# Designing a nanobody against a YolD-like protein

A glutamate projects from a helix of the target, a YolD-like protein from the Bacillus cereus group, and accepts hydrogen bonds from three consecutive residues of the starting nanobody. Nearby lie a cysteine- and methionine-rich patch and a strand bearing two adjacent tyrosines.

Target sequence: MYEKQNEVPMPILDEQKLELFNEIVCCAMAENKQVSISYQKQNKVYSEVGYIHYYDMVCNELRFRNQHDNVLYIKINHVTDIKYT

Starting binder: QVQLQESGGGLVQAGGSLRLSCAASGRTSPAPMMGWYRQAPGKERELVATITSSGRTEYADSVRGRFTIARDNAKNTVYLQMNSLNPEDTAVYYCNAVYLGRYSYRPERYWGQGTQVTVSS

Backbone model:
Amino acid sequence: MYEKQNEVPMPILDEQKLELFNEIVCCAMAENKQVSISYQKQNKVYSEVGYIHYYDMVCNELRFRNQHDNVLYIKINHVTDIKYT
Amino acid sequence: QVQLQESGGGLVQAGGSLRLSCAASGRTSPAPMMGWYRQAPGKERELVATITSSGRTEYADSVRGRFTIARDNAKNTVYLQMNSLNPEDTAVYYCNAVYLGRYSYRPERYWGQGTQVTVSS
Repeated sequence: MYEKQNEVPMPILDEQKLELFNEIVCCAMAENKQVSISYQKQNKVYSEVGYIHYYDMVCNELRFRNQHDNVLYIKINHVTDIKYT
Repeated sequence: QVQLQESGGGLVQAGGSLRLSCAASGRTSPAPMMGWYRQAPGKERELVATITSSGRTEYADSVRGRFTIARDNAKNTVYLQMNSLNPEDTAVYYCNAVYLGRYSYRPERYWGQGTQVTVSS
């Protein structure tokens, strides 16, 4: 297909970001704290405010409930930012 | 299996200092959050201080300015430096670590057995 992107951004920076996001996910879930999450999907960035219900570490997927009571499934490697609100 | 081993408790005179340590074993990565709780006789267990793997700290108001929490991620160890101790600090101090559960999809809390701190006048 296009240029085998085997050198596409590799994990040193992604790994550090993932560790930070895992920390925030763990702490927010453990303390039932609201977060703002920004994520990329289909080359667009979305933002949601709400709570993380579950984090599937095998699939690296968050189950997120926003302020409108909608449930979203967000791949953590698509997340661009998570912060407490 | 995560295990927490506390040390550093004991008897100290009012105005003195103690340093508690707690090492977590059973995981290779640093715990996302570690902390200290305490329980005095006849009281509920209360938060003393927490620290995240990135170094973010929180303190109970009763200890702010006197206690300092720190950690060494390479050793997966948390410390509590307790200065200006008074008799009201007498309690069993418990270490806590929180990890994401790989298969439970939820945070999992682990506790140490506790170490006694007794402050005499």

All structures and outcomes here are computed, not measured, with each effect reflecting how a structure prediction rates the interface. Numbering is sequential along each chain rather than by an antibody scheme. Every mutation is in the binder and is made on the baseline, the best design so far.

1. What do Ser54→Glu, Tyr105→Arg and Arg106→Lys do together? Ser54, in the CDR2 loop, hydrogen-bonds to that glutamate, target Glu23. In CDR3, Tyr105 lies along target strand residues Tyr54, Tyr55 and Asp56, pairing backbones with Tyr55, while Arg106 touches target Tyr54. Prediction: The variant ranks far lower, with no reliable binding pose. Glu54 may repel target Glu23, but its effect is not isolated.

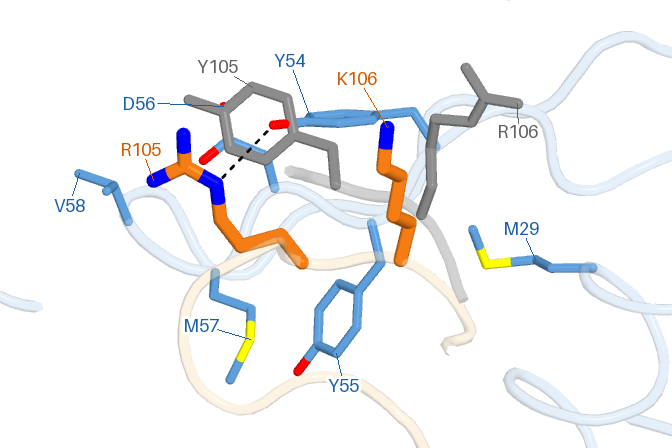
Tyr105→Arg and Arg106→Lys near target Tyr54, Tyr55 and Asp56, with old side chains gray, new ones orange and target residues blue. Throughout, dashed lines are the polar contacts of just the one model drawn; the text follows the consensus of the predictions, so the two can differ.

2. How do Arg56→His, Tyr99→Met and Tyr105→Trp fare? Arg56 in CDR2 rests against target Tyr84, Tyr99 in CDR3 grazes target Cys26, and Tyr105 lines the strand. Prediction: Computed binding goes down sharply. The binder's placement is uncertain, so contacts cannot show which mutation is responsible.

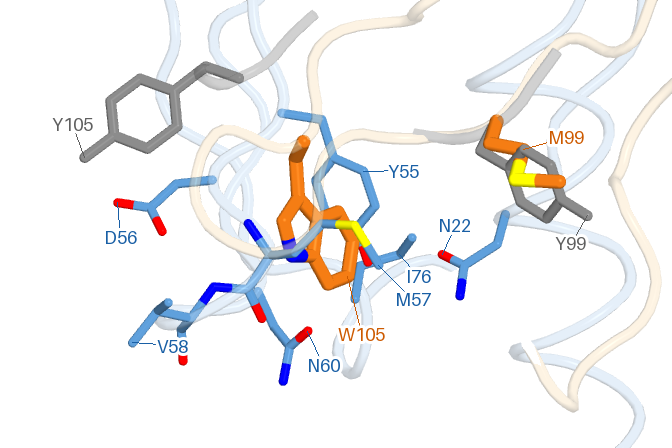
Tyr105→Trp and Tyr99→Met, overlaid on the baseline pose, near target Tyr55, Asp56 and Met57.

3. What follows from Met33→Val, Thr52→Arg and Tyr105→Phe? Met33 in CDR1 contacts target Cys27 and Glu31, Thr52 in CDR2 hydrogen-bonds to target Glu23, and Tyr105 follows the strand. Prediction: A large predicted loss, without a dependable pose. Arginine complements glutamate in charge but may be too bulky here, and either other mutation could contribute.

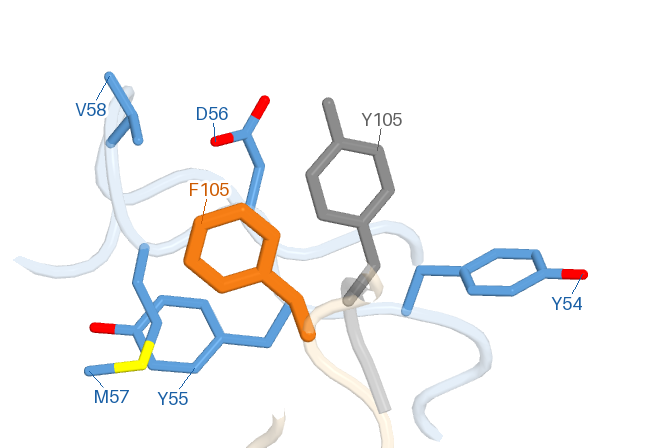
Tyr105→Phe, overlaid on the baseline pose, beside target Tyr54, Tyr55 and Asp56.

4. What does Tyr105→Ile do alone? It exchanges the ring lying on the target strand for a branched aliphatic group. Prediction: Predicted binding is much weaker, and no clear pose emerges. Hydrophobicity seems insufficient here, and branching next to the backbone may fit poorly.

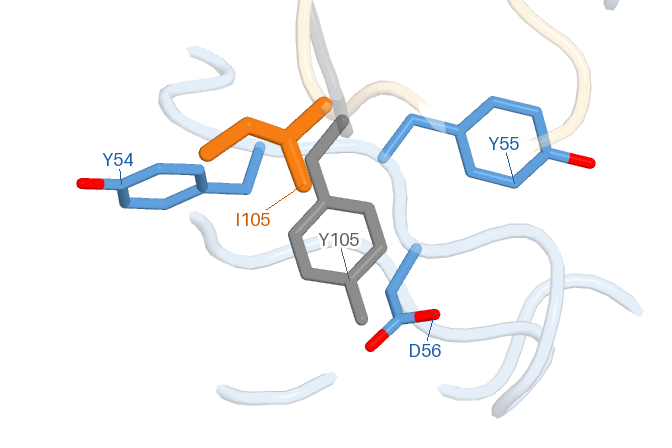
Tyr105→Ile beside target Tyr54, Tyr55 and Asp56.

5. How does CDR3 respond to Tyr99→Asn, Leu100→Gly and Pro107→Ala? Tyr99 skims target Cys26, Leu100 sits against target Cys26, Tyr55 and Met57, and Pro107 covers target Met29 and Ala30. Prediction: The variant ranks lower and cannot be placed reliably. All three side chains shrink, which plausibly costs nonpolar packing and loosens the loop.

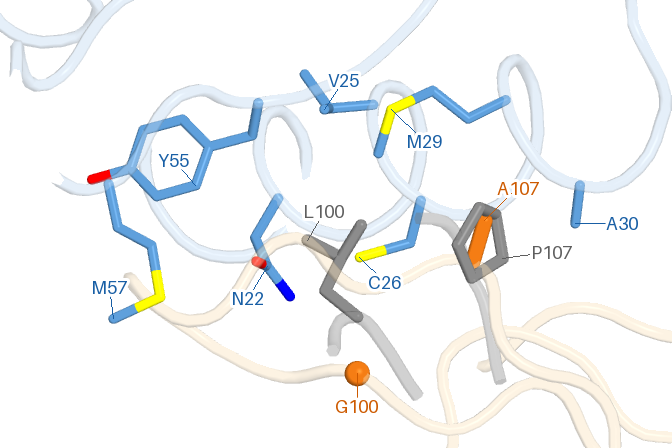
Leu100→Gly and Pro107→Ala near target Cys26, Met29, Ala30, Tyr55 and Met57.

6. What about Leu100→Met, Arg106→Ile and Pro107→Arg? Leu100 and Pro107 cover the nonpolar patch around target Cys26 and Met29, and Arg106 leans on target Tyr54. Prediction: The combination is predicted to be very harmful, leaving the pose unresolved. Replacing a compact proline with a long, charged residue may suit that patch badly, though the mutations are not separated.

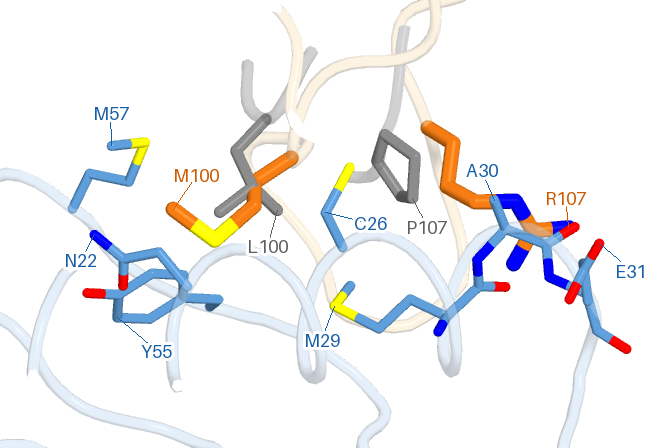
Leu100→Met and Pro107→Arg, overlaid on the baseline pose, near target Cys26, Met29 and Ala30.

7. What does Leu100→Met do by itself? The leucine touches target Cys26, Tyr55 and Met57. Prediction: Computed binding goes up, and this variant becomes the baseline. Met100 keeps those partners and adds target Met29, probably because its longer, flexible chain follows the patch more closely. Binder Arg109 gains a hydrogen bond to the backbone of target Ala30, while binder Val98 loses contact with target Cys26. The loss in variant 6 therefore likely involves its other mutations.

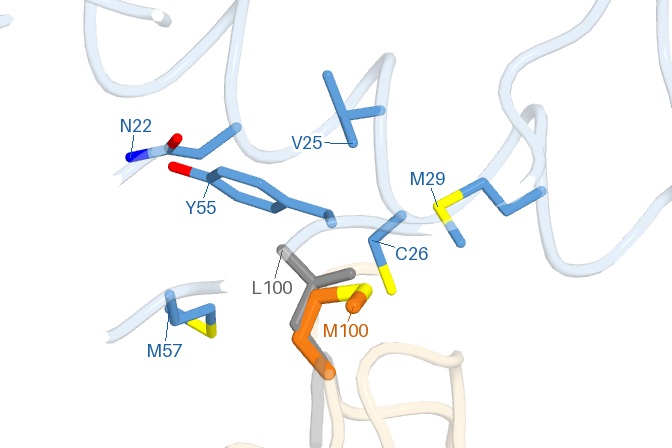
Leu100→Met among target Cys26, Met29, Tyr55 and Met57.

8. What happens with Ser53→Gly, Tyr99→Leu and Tyr105→Arg? Ser53 in CDR2 hydrogen-bonds to target Glu23 through both backbone and side chain, and Tyr99 brushes target Cys26. Tyr105 contacts target Tyr54 and Asp56 and pairs backbones with target Tyr55. Prediction: The variant ranks higher, and all three mutations join the baseline. Gly53 retains the backbone bond, and Leu99 remains peripheral. Arg105 preserves the pairing and lies against all three strand residues, where its charge may suit target Asp56. Binder Arg106 trades a hydrogen bond to target Tyr54 for one to the backbone of target His53, and reaches target Met29. No single mutation can be credited.

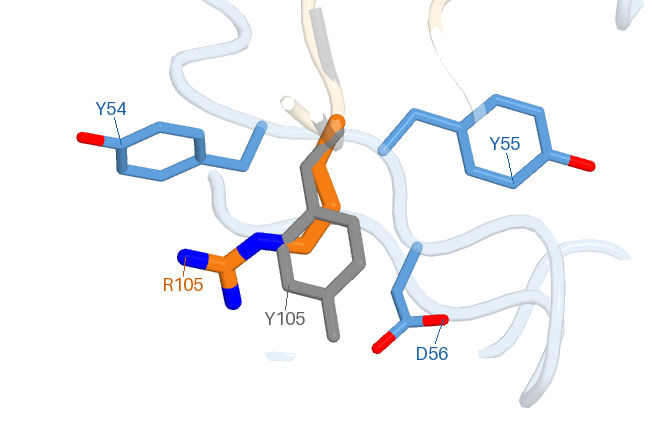
Tyr105→Arg beside target Tyr54, Tyr55 and Asp56.

9. How does Arg56→Tyr fare? In the baseline, Arg56 both rests on target Tyr84 and hydrogen-bonds to it. Prediction: Predicted binding is far weaker. Tyr56 finds no consistent partner and the binder shifts, suggesting that a ring cannot replace arginine's reach and polar tip.

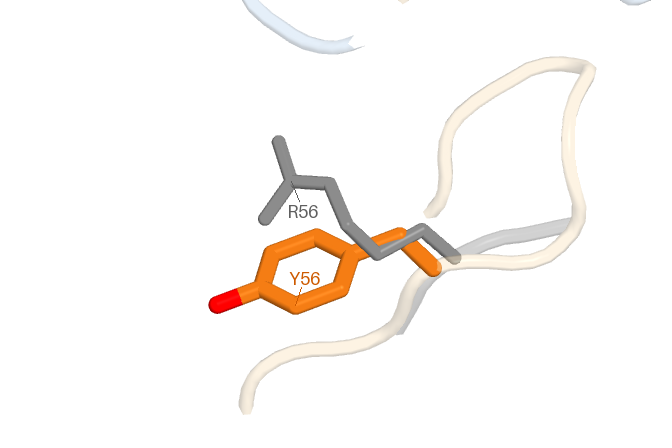
Arg56→Tyr, with the baseline binder overlaid on the new pose and no target residue near enough to draw.

10. What does Ser54→Asn change? The serine holds target Glu23 through its backbone and hydroxyl. Prediction: Computed binding goes down steeply. The binder moves, with Asn54 touching target Met29 and hydrogen-bonding to the backbone of target Ile52 and His53. Binder Thr52 loses target Glu23, and binder Met33 loses target Cys27. Asparagine's geometry may be a poor match for the network around the glutamate.

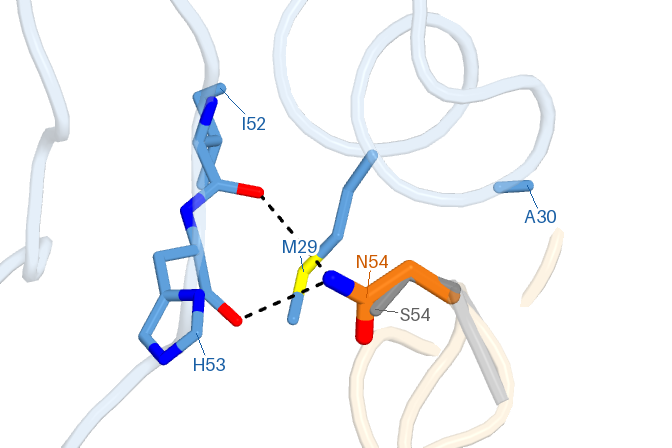
Ser54→Asn, with the baseline binder overlaid on the new pose, near target Met29, Ile52 and His53.

11. What comes of Gly53→Leu, Ser54→Tyr and Arg109→Pro? Gly53 and Ser54 bond to target Glu23, while Arg109 in CDR3 now only grazes target Ala30. Prediction: This variant ranks far lower and lacks a trustworthy pose. Larger residues could crowd the glutamate, or proline could distort CDR3.

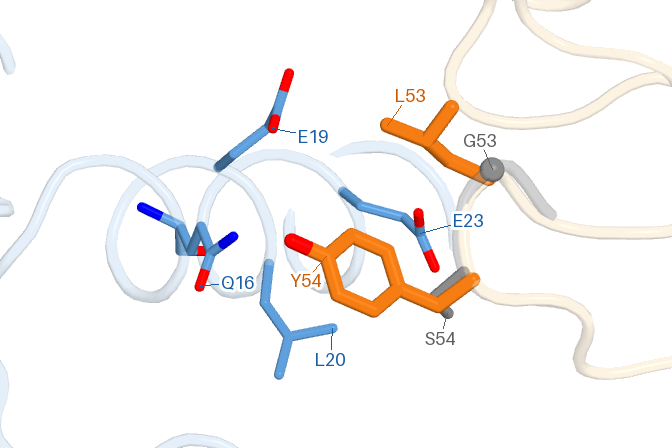
Ser54→Tyr and Gly53→Leu, overlaid on the baseline pose, near target Glu19, Leu20 and Glu23.

12. What do Ser54→His, Arg102→Met and Arg105→Met do? Ser54 bonds to target Glu23, Arg102 in CDR3 skims target Val58, and Arg105 lines the strand. Prediction: The set is predicted to be harmless, ranking about level, and the baseline stays. His54 keeps the bonds to Glu23 and touches target Leu20. Met102 remains marginal, Met105 preserves the strand contacts, and binder Arg106 loses target Met29. A positive charge at binder position 105 thus seems dispensable, although opposing effects could cancel.

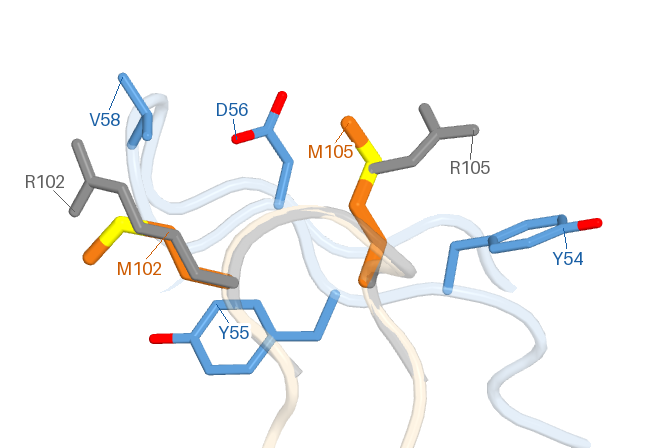
Arg105→Met and Arg102→Met near target Tyr54, Tyr55, Asp56 and Val58.

13. How do Gly53→Asp, Ser54→His and Arg105→Lys compare? The first two positions bond to target Glu23, and the third pairs with the strand. Prediction: The predicted loss is large, with no clear placement. Since His54 is tolerated in variant 12, repulsion between Asp53 and target Glu23 is a plausible cause, but Lys105 cannot be excluded.

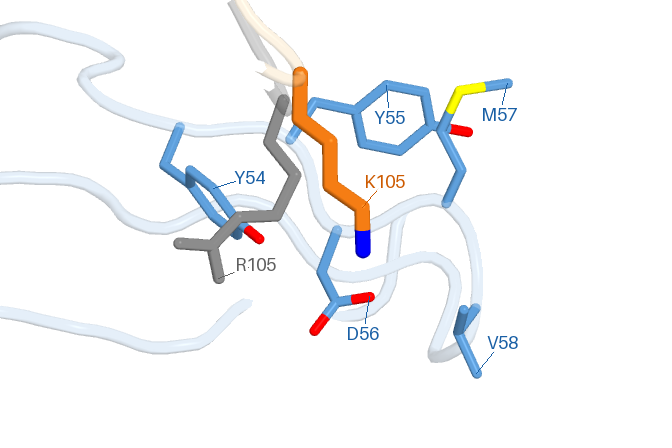
Arg105→Lys beside target Tyr54, Tyr55 and Asp56.

14. What is the effect of Arg109→Leu? The arginine makes only glancing contact with target Ala30. Prediction: Predicted binding is much weaker, and the pose is uncertain. So slight a contact does not explain the result, and Arg109 may instead support the shape of CDR3.

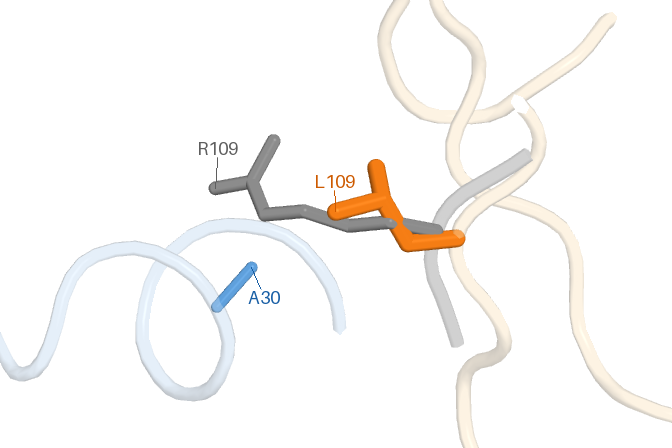
Arg109→Leu, overlaid on the baseline pose, near target Ala30.

15. What happens with Ser104→Tyr? This CDR3 serine just brushes target Tyr54. Prediction: The mutation is predicted to be very harmful. Tyr104 still scarcely reaches the target, while binder Arg105 loses target Asp56, and binder Arg106 loses target Met29 and His53. The added bulk probably disturbs these neighbors.

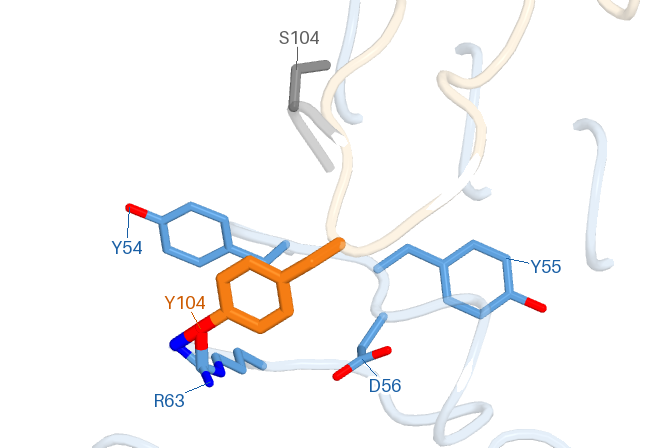
Ser104→Tyr, with the baseline binder overlaid on the new pose, near target Tyr54, Asp56 and Arg63.

16. How does CDR2 respond to Thr52→Gly, Ser54→Ile and Arg56→Pro? Thr52 and Ser54 hydrogen-bond to target Glu23, and Arg56 to target Tyr84. Prediction: The variant ranks far lower, with no dependable pose. None of the replacements offers a side-chain hydrogen bond, which likely undermines both attachment points.

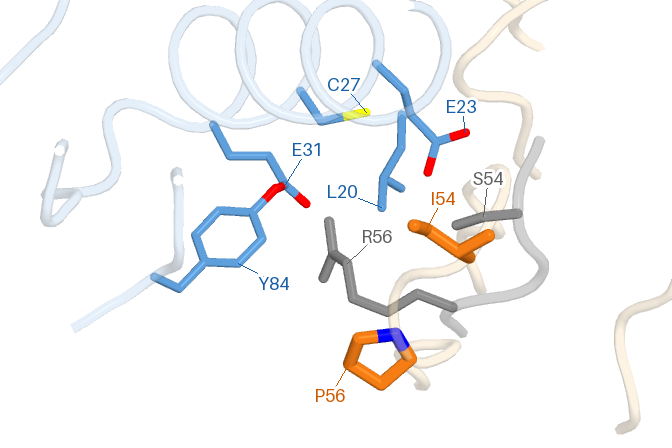
Ser54→Ile and Arg56→Pro, overlaid on the baseline pose, near target Leu20, Glu23 and Tyr84.

The best design overall is variant 8, carrying Ser53→Gly, Tyr99→Leu, Leu100→Met and Tyr105→Arg. It ranks far higher than the start, and its interface is predicted with confidence.

Final binder: QVQLQESGGGLVQAGGSLRLSCAASGRTSPAPMMGWYRQAPGKERELVATITGSGRTEYADSVRGRFTIARDNAKNTVYLQMNSLNPEDTAVYYCNAVLMGRYSRRPERYWGQGTQVTVSS

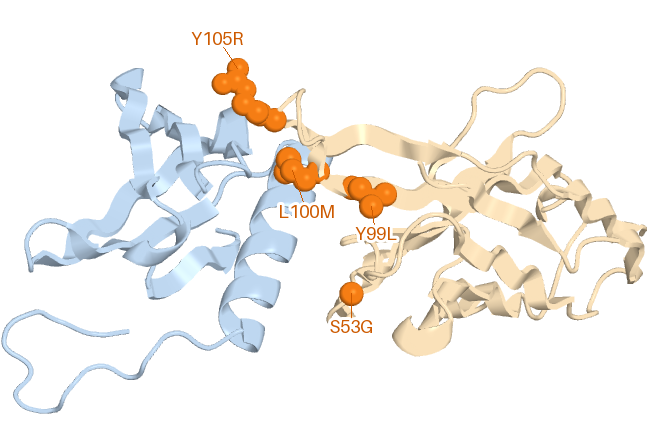
The final complex, with the target pale blue, the binder pale orange and side chains that differ from the start as orange spheres.

Against this target, the predictions favor a CDR2 that surrounds target Glu23 with hydrogen-bond donors: Thr52, the backbone of a small residue at 53, and Ser54, where histidine is tolerated in one combination. They also favor binder Arg56 against target Tyr84. In CDR3, they prefer Met100 on the nonpolar patch of target Cys26, Met29, Tyr55 and Met57, with binder Pro107 retained nearby. Binder position 105 pairs backbones with target Tyr55 and accommodates a long side chain such as arginine or methionine, beside Arg106.

The predictions disfavor binder Asn54, Tyr56 and Ile105 and, less certainly, acidic residues facing target Glu23. They also favor leaving binder Ser104 and Arg109 in place, even though both hardly touch the target.